Researcher: The target is emfourin, a protealysin inhibitor from Pseudomonas: MKVQLLVSGGFVGISKRCELDTDTLDQQEASELERLVKQSGVSISGTHLKAGARDVRQYKIVIDDGDQVSVTFDDLSIPQPVGELVDFLQKYTQPKGRN

The starting design is a 91-residue minibinder: GKKRQKRIAKKYKKRIADLKRRLRKAARAAGGPSPEVRFWVSNLDGLVDYLTLFVKVDDKKEAKRMEKEIKREFKILKKAVEKFIAKLAAQ

A model of the two together, with the target as the first chain:
């Protein structure tokens, strides 16, 4: 299973991203990622933005476990279980330059 | 050079960490997490991300410009976060 996170927007507009593959993670991290993906309830692709302002961070999550699902939320729309997945994934992100 | 950039980044990261701690404490007292708390923590973390890039910049002009922007953005975020903390405490 491959999981990607793209974080973008916010006041400063710094993006950051990661890609995790359960085949390359240690067993404990892979099991935690699988648990968080399942708990997130993400099953259907979609975009769920509540804010109209650039100063609200957005999170695009792509889950590839045979079939690819892509969801996007912002800080004001993100469901708590999806937020827990994002918080885990953010530990593996590295900032990129501004866009 | 890079020694100065690292020293500045360490100072701001500590000040941001203090703000996040104060915000989370106020949020716990006011009933726990909310979309607004997530919003402010996220923007403070965005400034930490910018500081991470700042320490890697080689160009003196760009580093000077980024330092000015960091100072300005921190002032704005600090004022806004402190105002939100006060709002939570008044609940």
């Amino acid at each position: 299973m491959k999981v990607q996170l793209l974080v973008s927007g916010g006041f400063v507009g710094i993006s950051k991203r990661c890609e995790l593959d359960t085949d390359t993670l240690d067993q404990q991290e892979a099991s935690e990622l699988e648990r968080l993906v399942k708990q997130s309830g993400v099953s259907i692709s979609g975009t769920h933005l509540k804010a109209g302002a650039r100063d609200v961070r957005q999170y695009k999550i792509v889950i590839d476990d045979g079939d690819q699902v892509s969801v996007t939320f912002d800080d004001l729309s993100i469901p708590q279980p999806v937020g827990e997945l994002v918080d885990f994934l953010q530990k593996y992100t590295q900032p990129k330059g501004r866009n | 050079g890079k020694k100065r950039q690292k020293r500045i980044a360490k100072k701001y990261k500590k000040r941001i960490a203090d703000l996040k701690r104060r915000l989370r404490k106020a949020a716990r007292a006011a009933g726990g997490p909310s979309p607004e708390v997530r919003f402010w923590v996220s923007n403070l973390d965005g400034l930490v991300d910018y500081l991470t890039l700042f320490v890697k910049v080689d160009d003196k002009k760009e580093a000077k410009r980024m330092e000015k922007e960091i100072k300005r953005e921190f002032k704005i975020l600090k004022k806004a976060v402190e105002k939100f903390i006060a709002k939570l405490a008044a609940q």

How does it sit?

Modeller: All structures and outcomes here are computed, not measured. The binder's second helix lies across the target, with Arg38 forming salt bridges to target Asp75 and Asp87, and Asp49 to target Lys16 and Arg57. Between and around these, binder side chains meet a target loop carrying Phe11, Val12 and Ile14, which the third helix also reaches.

Researcher: How does W40R/D45Q compare with the starting design?

Modeller: It probably underperforms by a wide margin. Binder Trp40 rests against target Phe11, while Asp45 grazes target Arg57. With both replaced, no reliable complex is predicted. Losing aromatic contact may matter, but the two effects cannot be separated.

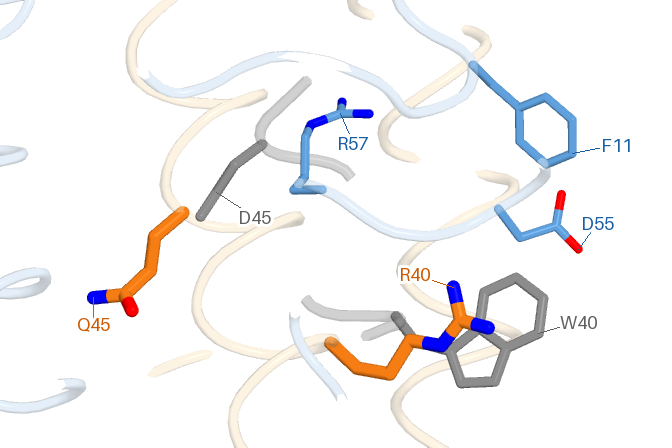
W40R/D45Q near target Phe11, Asp55 and Arg57, with old side chains gray, new ones orange and target residues blue. Each close-up shows one of several predicted models, with close polar atoms joined by dashes; the discussion ignores those that don't recur across predictions.

Researcher: Does L77G hold the target more firmly?

Modeller: No, less firmly, by prediction. Binder Leu77 touches target Phe11 from the third helix, and glycine has no side chain to do so. Binder Asn43 also loses its hydrogen bond and packing with Phe11, suggesting that leucine helps position this loop.

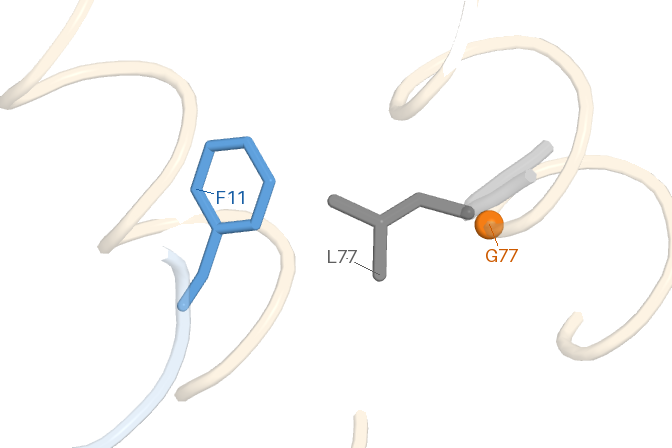
L77G beside target Phe11.

Researcher: Could F39L/L53F boost binding?

Modeller: No, it likely reduces binding sharply. Binder Phe39 meets target Phe11, Asp55 and Val56, and Leu53 meets target Ile14, Pro95 and Lys96. Shrinking one and enlarging the other leaves the binder's placement uncertain, and either could be responsible.

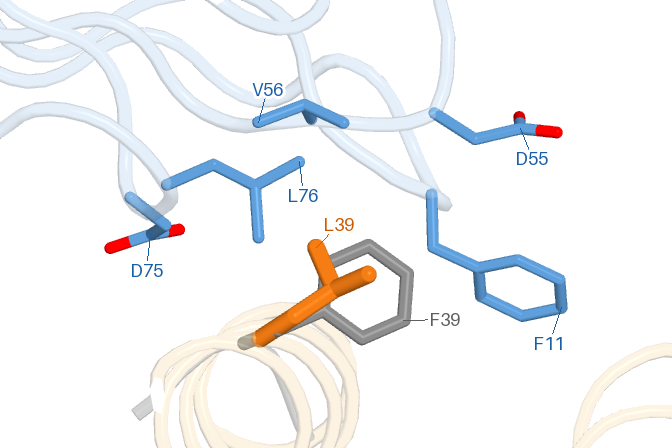
F39L among target Phe11, Asp55, Val56, Asp75 and Leu76.

Researcher: Is N43E a gain-of-binding change?

Modeller: No, a large loss is predicted. Binder Asn43 hydrogen-bonds to the backbone of target Phe11 and Asp55. Glutamate cannot donate such bonds and brings negative charge near Asp55, which may explain why no dependable pose emerges.

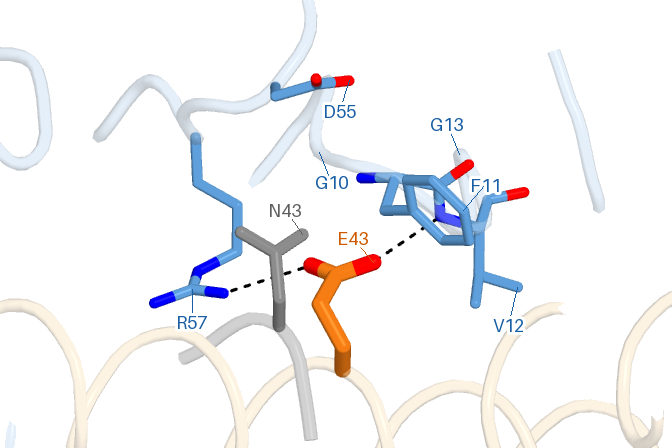
N43E near target Phe11, Asp55 and Arg57.

Researcher: How does N43Q compare?

Modeller: It probably underperforms. Glutamine keeps the amide and the bond to target Asp55 but loses Phe11, and binder Arg38 loses its bridge to target Asp75. One extra carbon seems to spoil the fit.

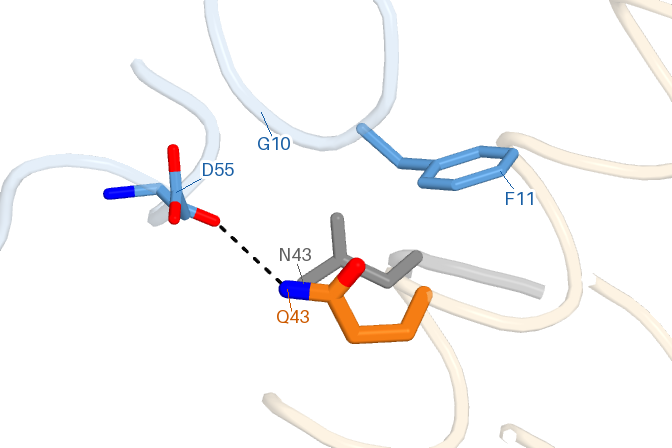
N43Q beside target Gly10, Phe11 and Asp55.

Researcher: Is the target held more firmly with Y50E?

Modeller: No, far less firmly in the prediction, with no trustworthy pose. Binder Tyr50 covers target Val12 and Ile14, and a charged carboxylate is presumably costly against these nonpolar side chains.

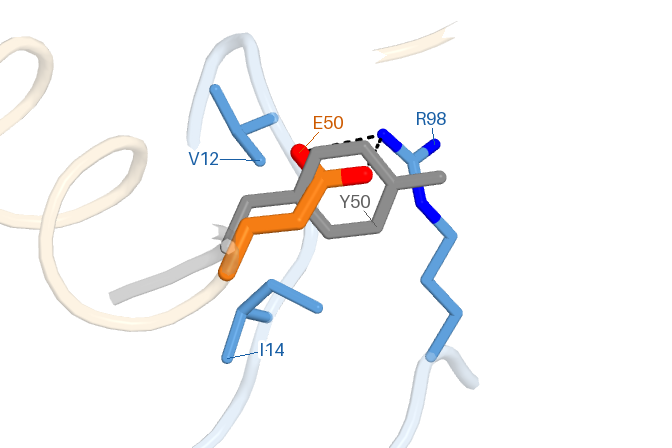
Y50E near target Val12, Ile14 and Arg98.

Researcher: Could N43I/L77A strengthen binding?

Modeller: No, it likely weakens it greatly. Binder Ile43 makes neither backbone hydrogen bond and only brushes target Asp55, while Ala77 falls short of target Phe11. Binder Tyr50 picks up contact with Phe11, apparently without compensating.

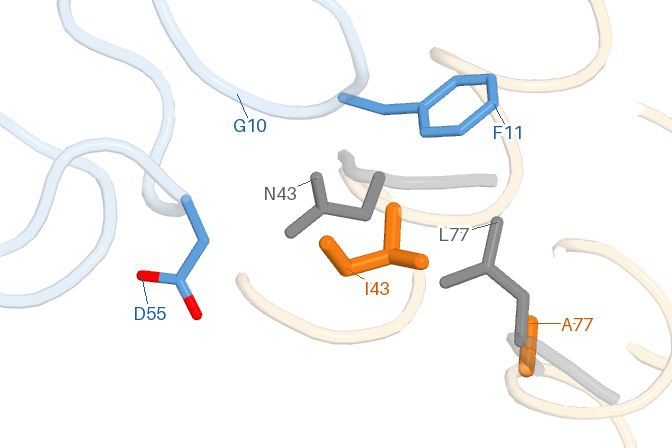
N43I/L77A around target Gly10, Phe11 and Asp55.

Researcher: Does F39R count as a gain of binding?

Modeller: Yes, it is predicted to gain. Binder Arg39 gives up phenylalanine's contacts with target Phe11 and Asp55, keeps Val56 and adds Leu76. Its positive charge may suit the acidic surroundings, although no salt bridge appears. The working design now carries F39R.

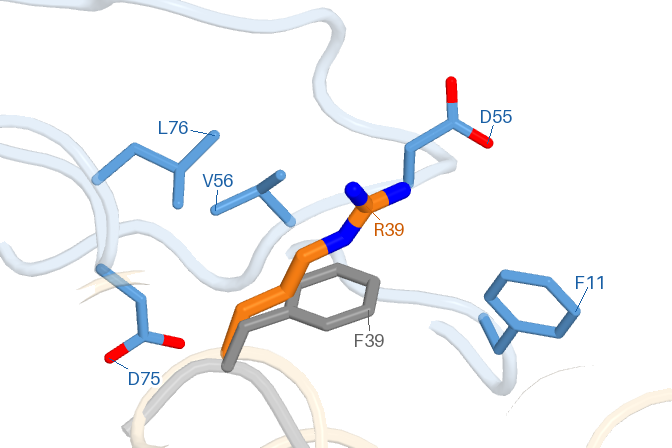
F39R among target Phe11, Asp55, Val56, Asp75 and Leu76.

Researcher: How does E36R/R39M fare against that working design?

Modeller: It probably does worse. Binder position 36 only skims target Leu76 either way. Met39 keeps arginine's contacts and adds target Asp75, so lost packing does not explain the drop. Arg39 stays.

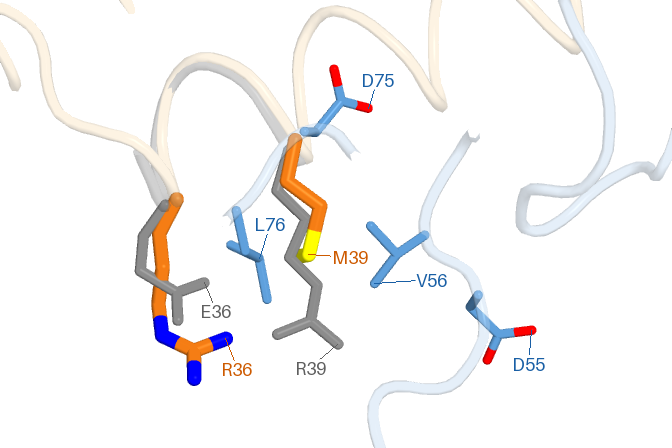
E36R/R39M near target Asp55, Val56, Asp75 and Leu76.

Researcher: Does G46F/I76M tighten the hold?

Modeller: No, a much looser hold is expected, and the complex cannot be placed confidently. Binder Gly46 lies just against target Val12, Ile14 and Arg57, where a phenyl ring may not fit. However, binder Ile76 touches target Phe11, so its replacement could also contribute.

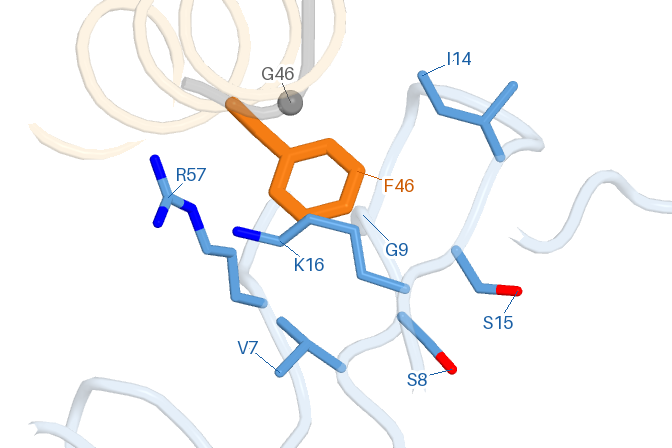
G46F beside target Ile14, Lys16 and Arg57.

Researcher: Could Y50S boost binding?

Modeller: No, binding likely stays level. Binder Ser50 makes only faint contact with target Val12 and Ile14, so tyrosine's ring looks dispensable. That points to charge as glutamate's problem here. The working design keeps Tyr50.

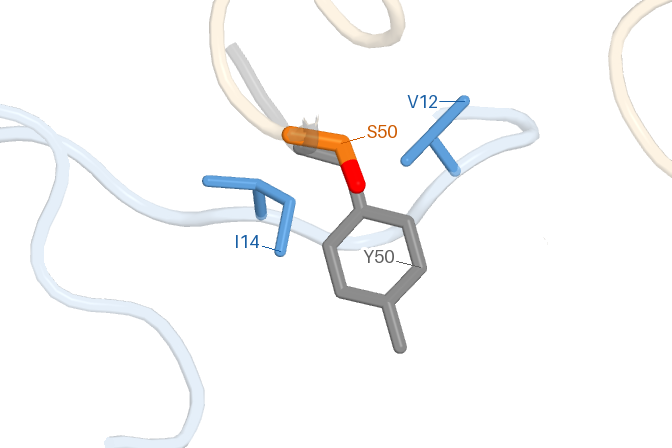
Y50S beside target Val12 and Ile14.

Researcher: Is E73H/I76V a gain-of-binding candidate?

Modeller: Yes, a gain is predicted. Binder Glu73 hardly reaches target Phe11 and Val12, whereas His73 settles against both, and Val76 retains isoleucine's contact with Phe11. Binder Arg39 also gains a hydrogen bond to target Arg54's backbone. A ring plausibly suits this nonpolar loop better than a carboxylate, though neither change is isolated. Both join the working design.

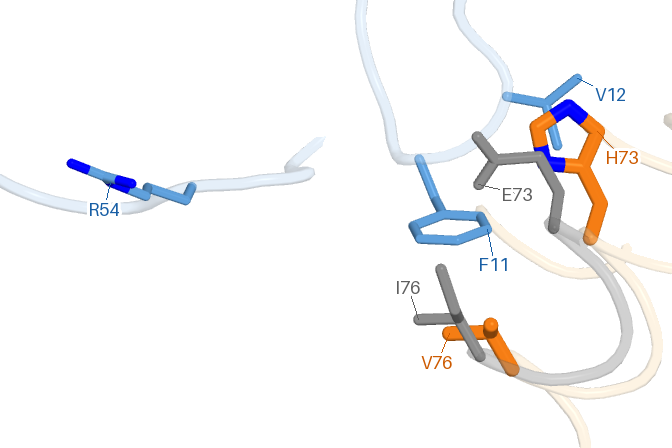
E73H/I76V near target Phe11, Val12 and Arg54.

Researcher: How does S42A/N43L compare with it?

Modeller: It probably falls far short. Binder Ser42 hydrogen-bonds to target Tyr59 and Asp75, while Ala42 merely rests against Arg57. Binder Leu43 touches target Gly10, Asp55 and Val56 but lacks asparagine's backbone bonds. Nonpolar contact seems a poor substitute for this polar network.

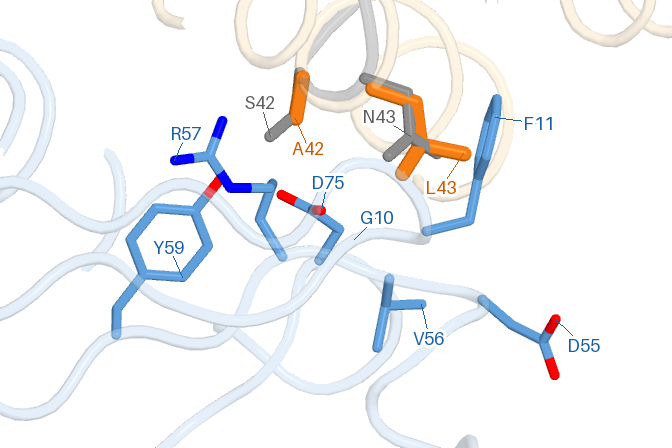
S42A/N43L among target Phe11, Asp55, Arg57, Tyr59 and Asp75.

Researcher: Does R39F/T52I bind more firmly?

Modeller: No, about as firmly, by prediction. Binder Phe39 loses the bond to target Arg54 but touches Asp55 alongside Val56 and Leu76. Binder Ile52 meets target Pro95, as threonine does. Arginine's earlier advantage may therefore depend on the rest of the binder. Neither change is kept.

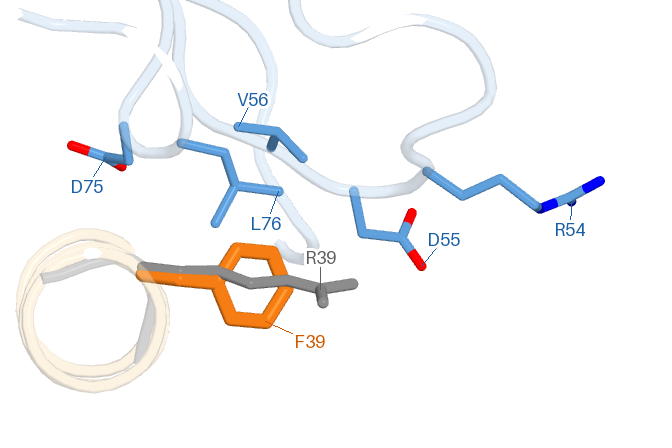
R39F near target Arg54, Asp55, Val56 and Leu76.

Researcher: Could R38I improve binding?

Modeller: No, it likely reduces binding severely. Binder Ile38 still touches target Asp75, but both salt bridges and the contact with target Ile78 disappear. This acidic site appears to need arginine's reach and charge.

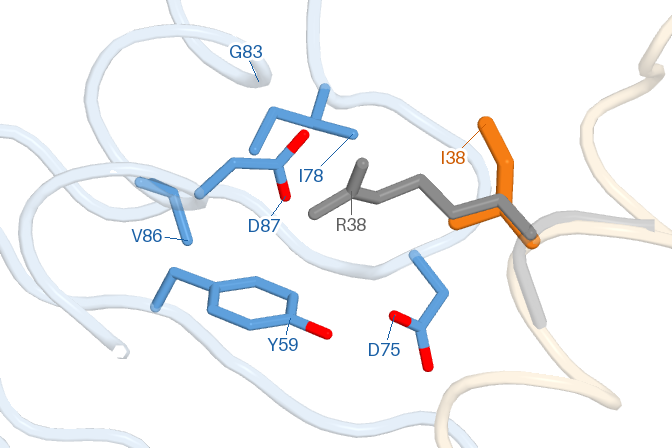
R38I among target Asp75, Ile78 and Asp87.

Researcher: Does T52I/F84Q qualify as a gain?

Modeller: No, the predicted effect is roughly neutral. Binder position 52 again keeps its contact with target Pro95, and position 84 has no lasting target contact before or after. The working design stands.

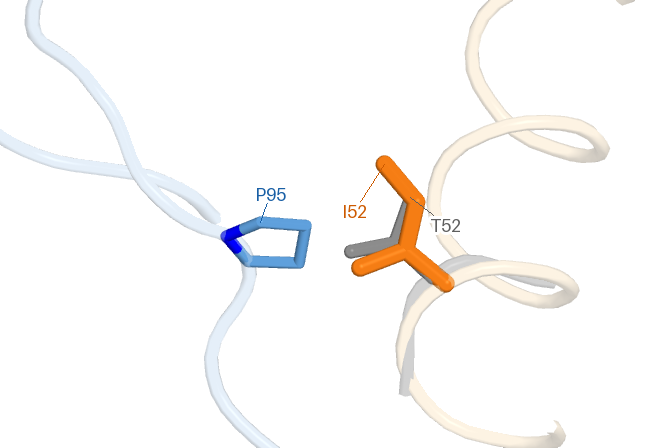
T52I beside target Pro95.

Researcher: How does E36Y/R38V compare?

Modeller: It probably underperforms badly. Binder Tyr36, like glutamate, scarcely meets target Leu76, while Val38 loses both salt bridges and only grazes target Asp75. Given R38I, losing arginine is the likelier cause.

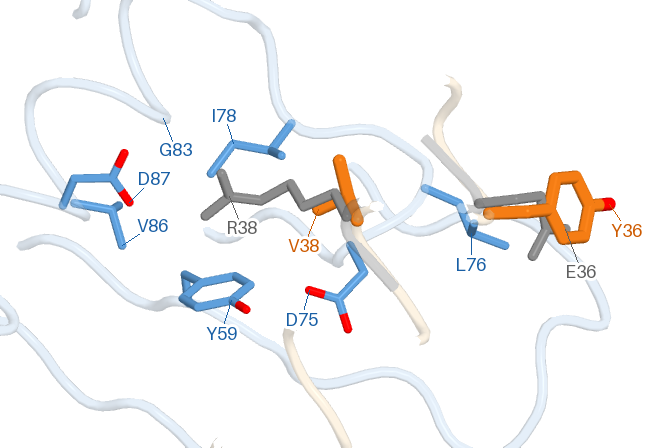
E36Y/R38V near target Asp75, Leu76, Ile78 and Asp87.

Researcher: Which design comes out best?

Modeller: The one carrying F39R/E73H/I76V, predicted to be far better than the start and to form a confidently modelled interface: GKKRQKRIAKKYKKRIADLKRRLRKAARAAGGPSPEVRRWVSNLDGLVDYLTLFVKVDDKKEAKRMEKEIKRHFKVLKKAVEKFIAKLAAQ

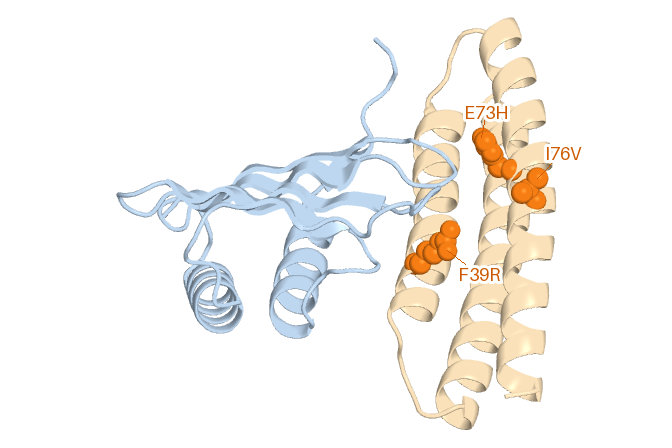
The final complex, with the target pale blue, the binder pale orange and side chains that differ from the start as orange spheres.

Researcher: What does this target want from a binder?

Modeller: The predictions favor a precise polar core on the second helix: Arg38 bridging target Asp75 and Asp87, and Asn43 bonding to the backbone of target Phe11 and Asp55. Ser42 and Asp49 add polar contacts, though neither is tested alone. They also favor covering target Phe11 and Val12 from the third helix, with Leu77 and the His73 and Val76 pair. Arginine suits binder position 39, though phenylalanine can match it in one combination, and position 52 accepts threonine or isoleucine.

The predictions argue against short nonpolar residues at binder position 38, replacing Asn43 even with glutamine, stripping the side chain from Leu77, and negative charge at position 50, where serine is tolerated. More tentatively, since the evidence comes from paired changes, they favor keeping Trp40 and Leu53 and leaving position 46 small.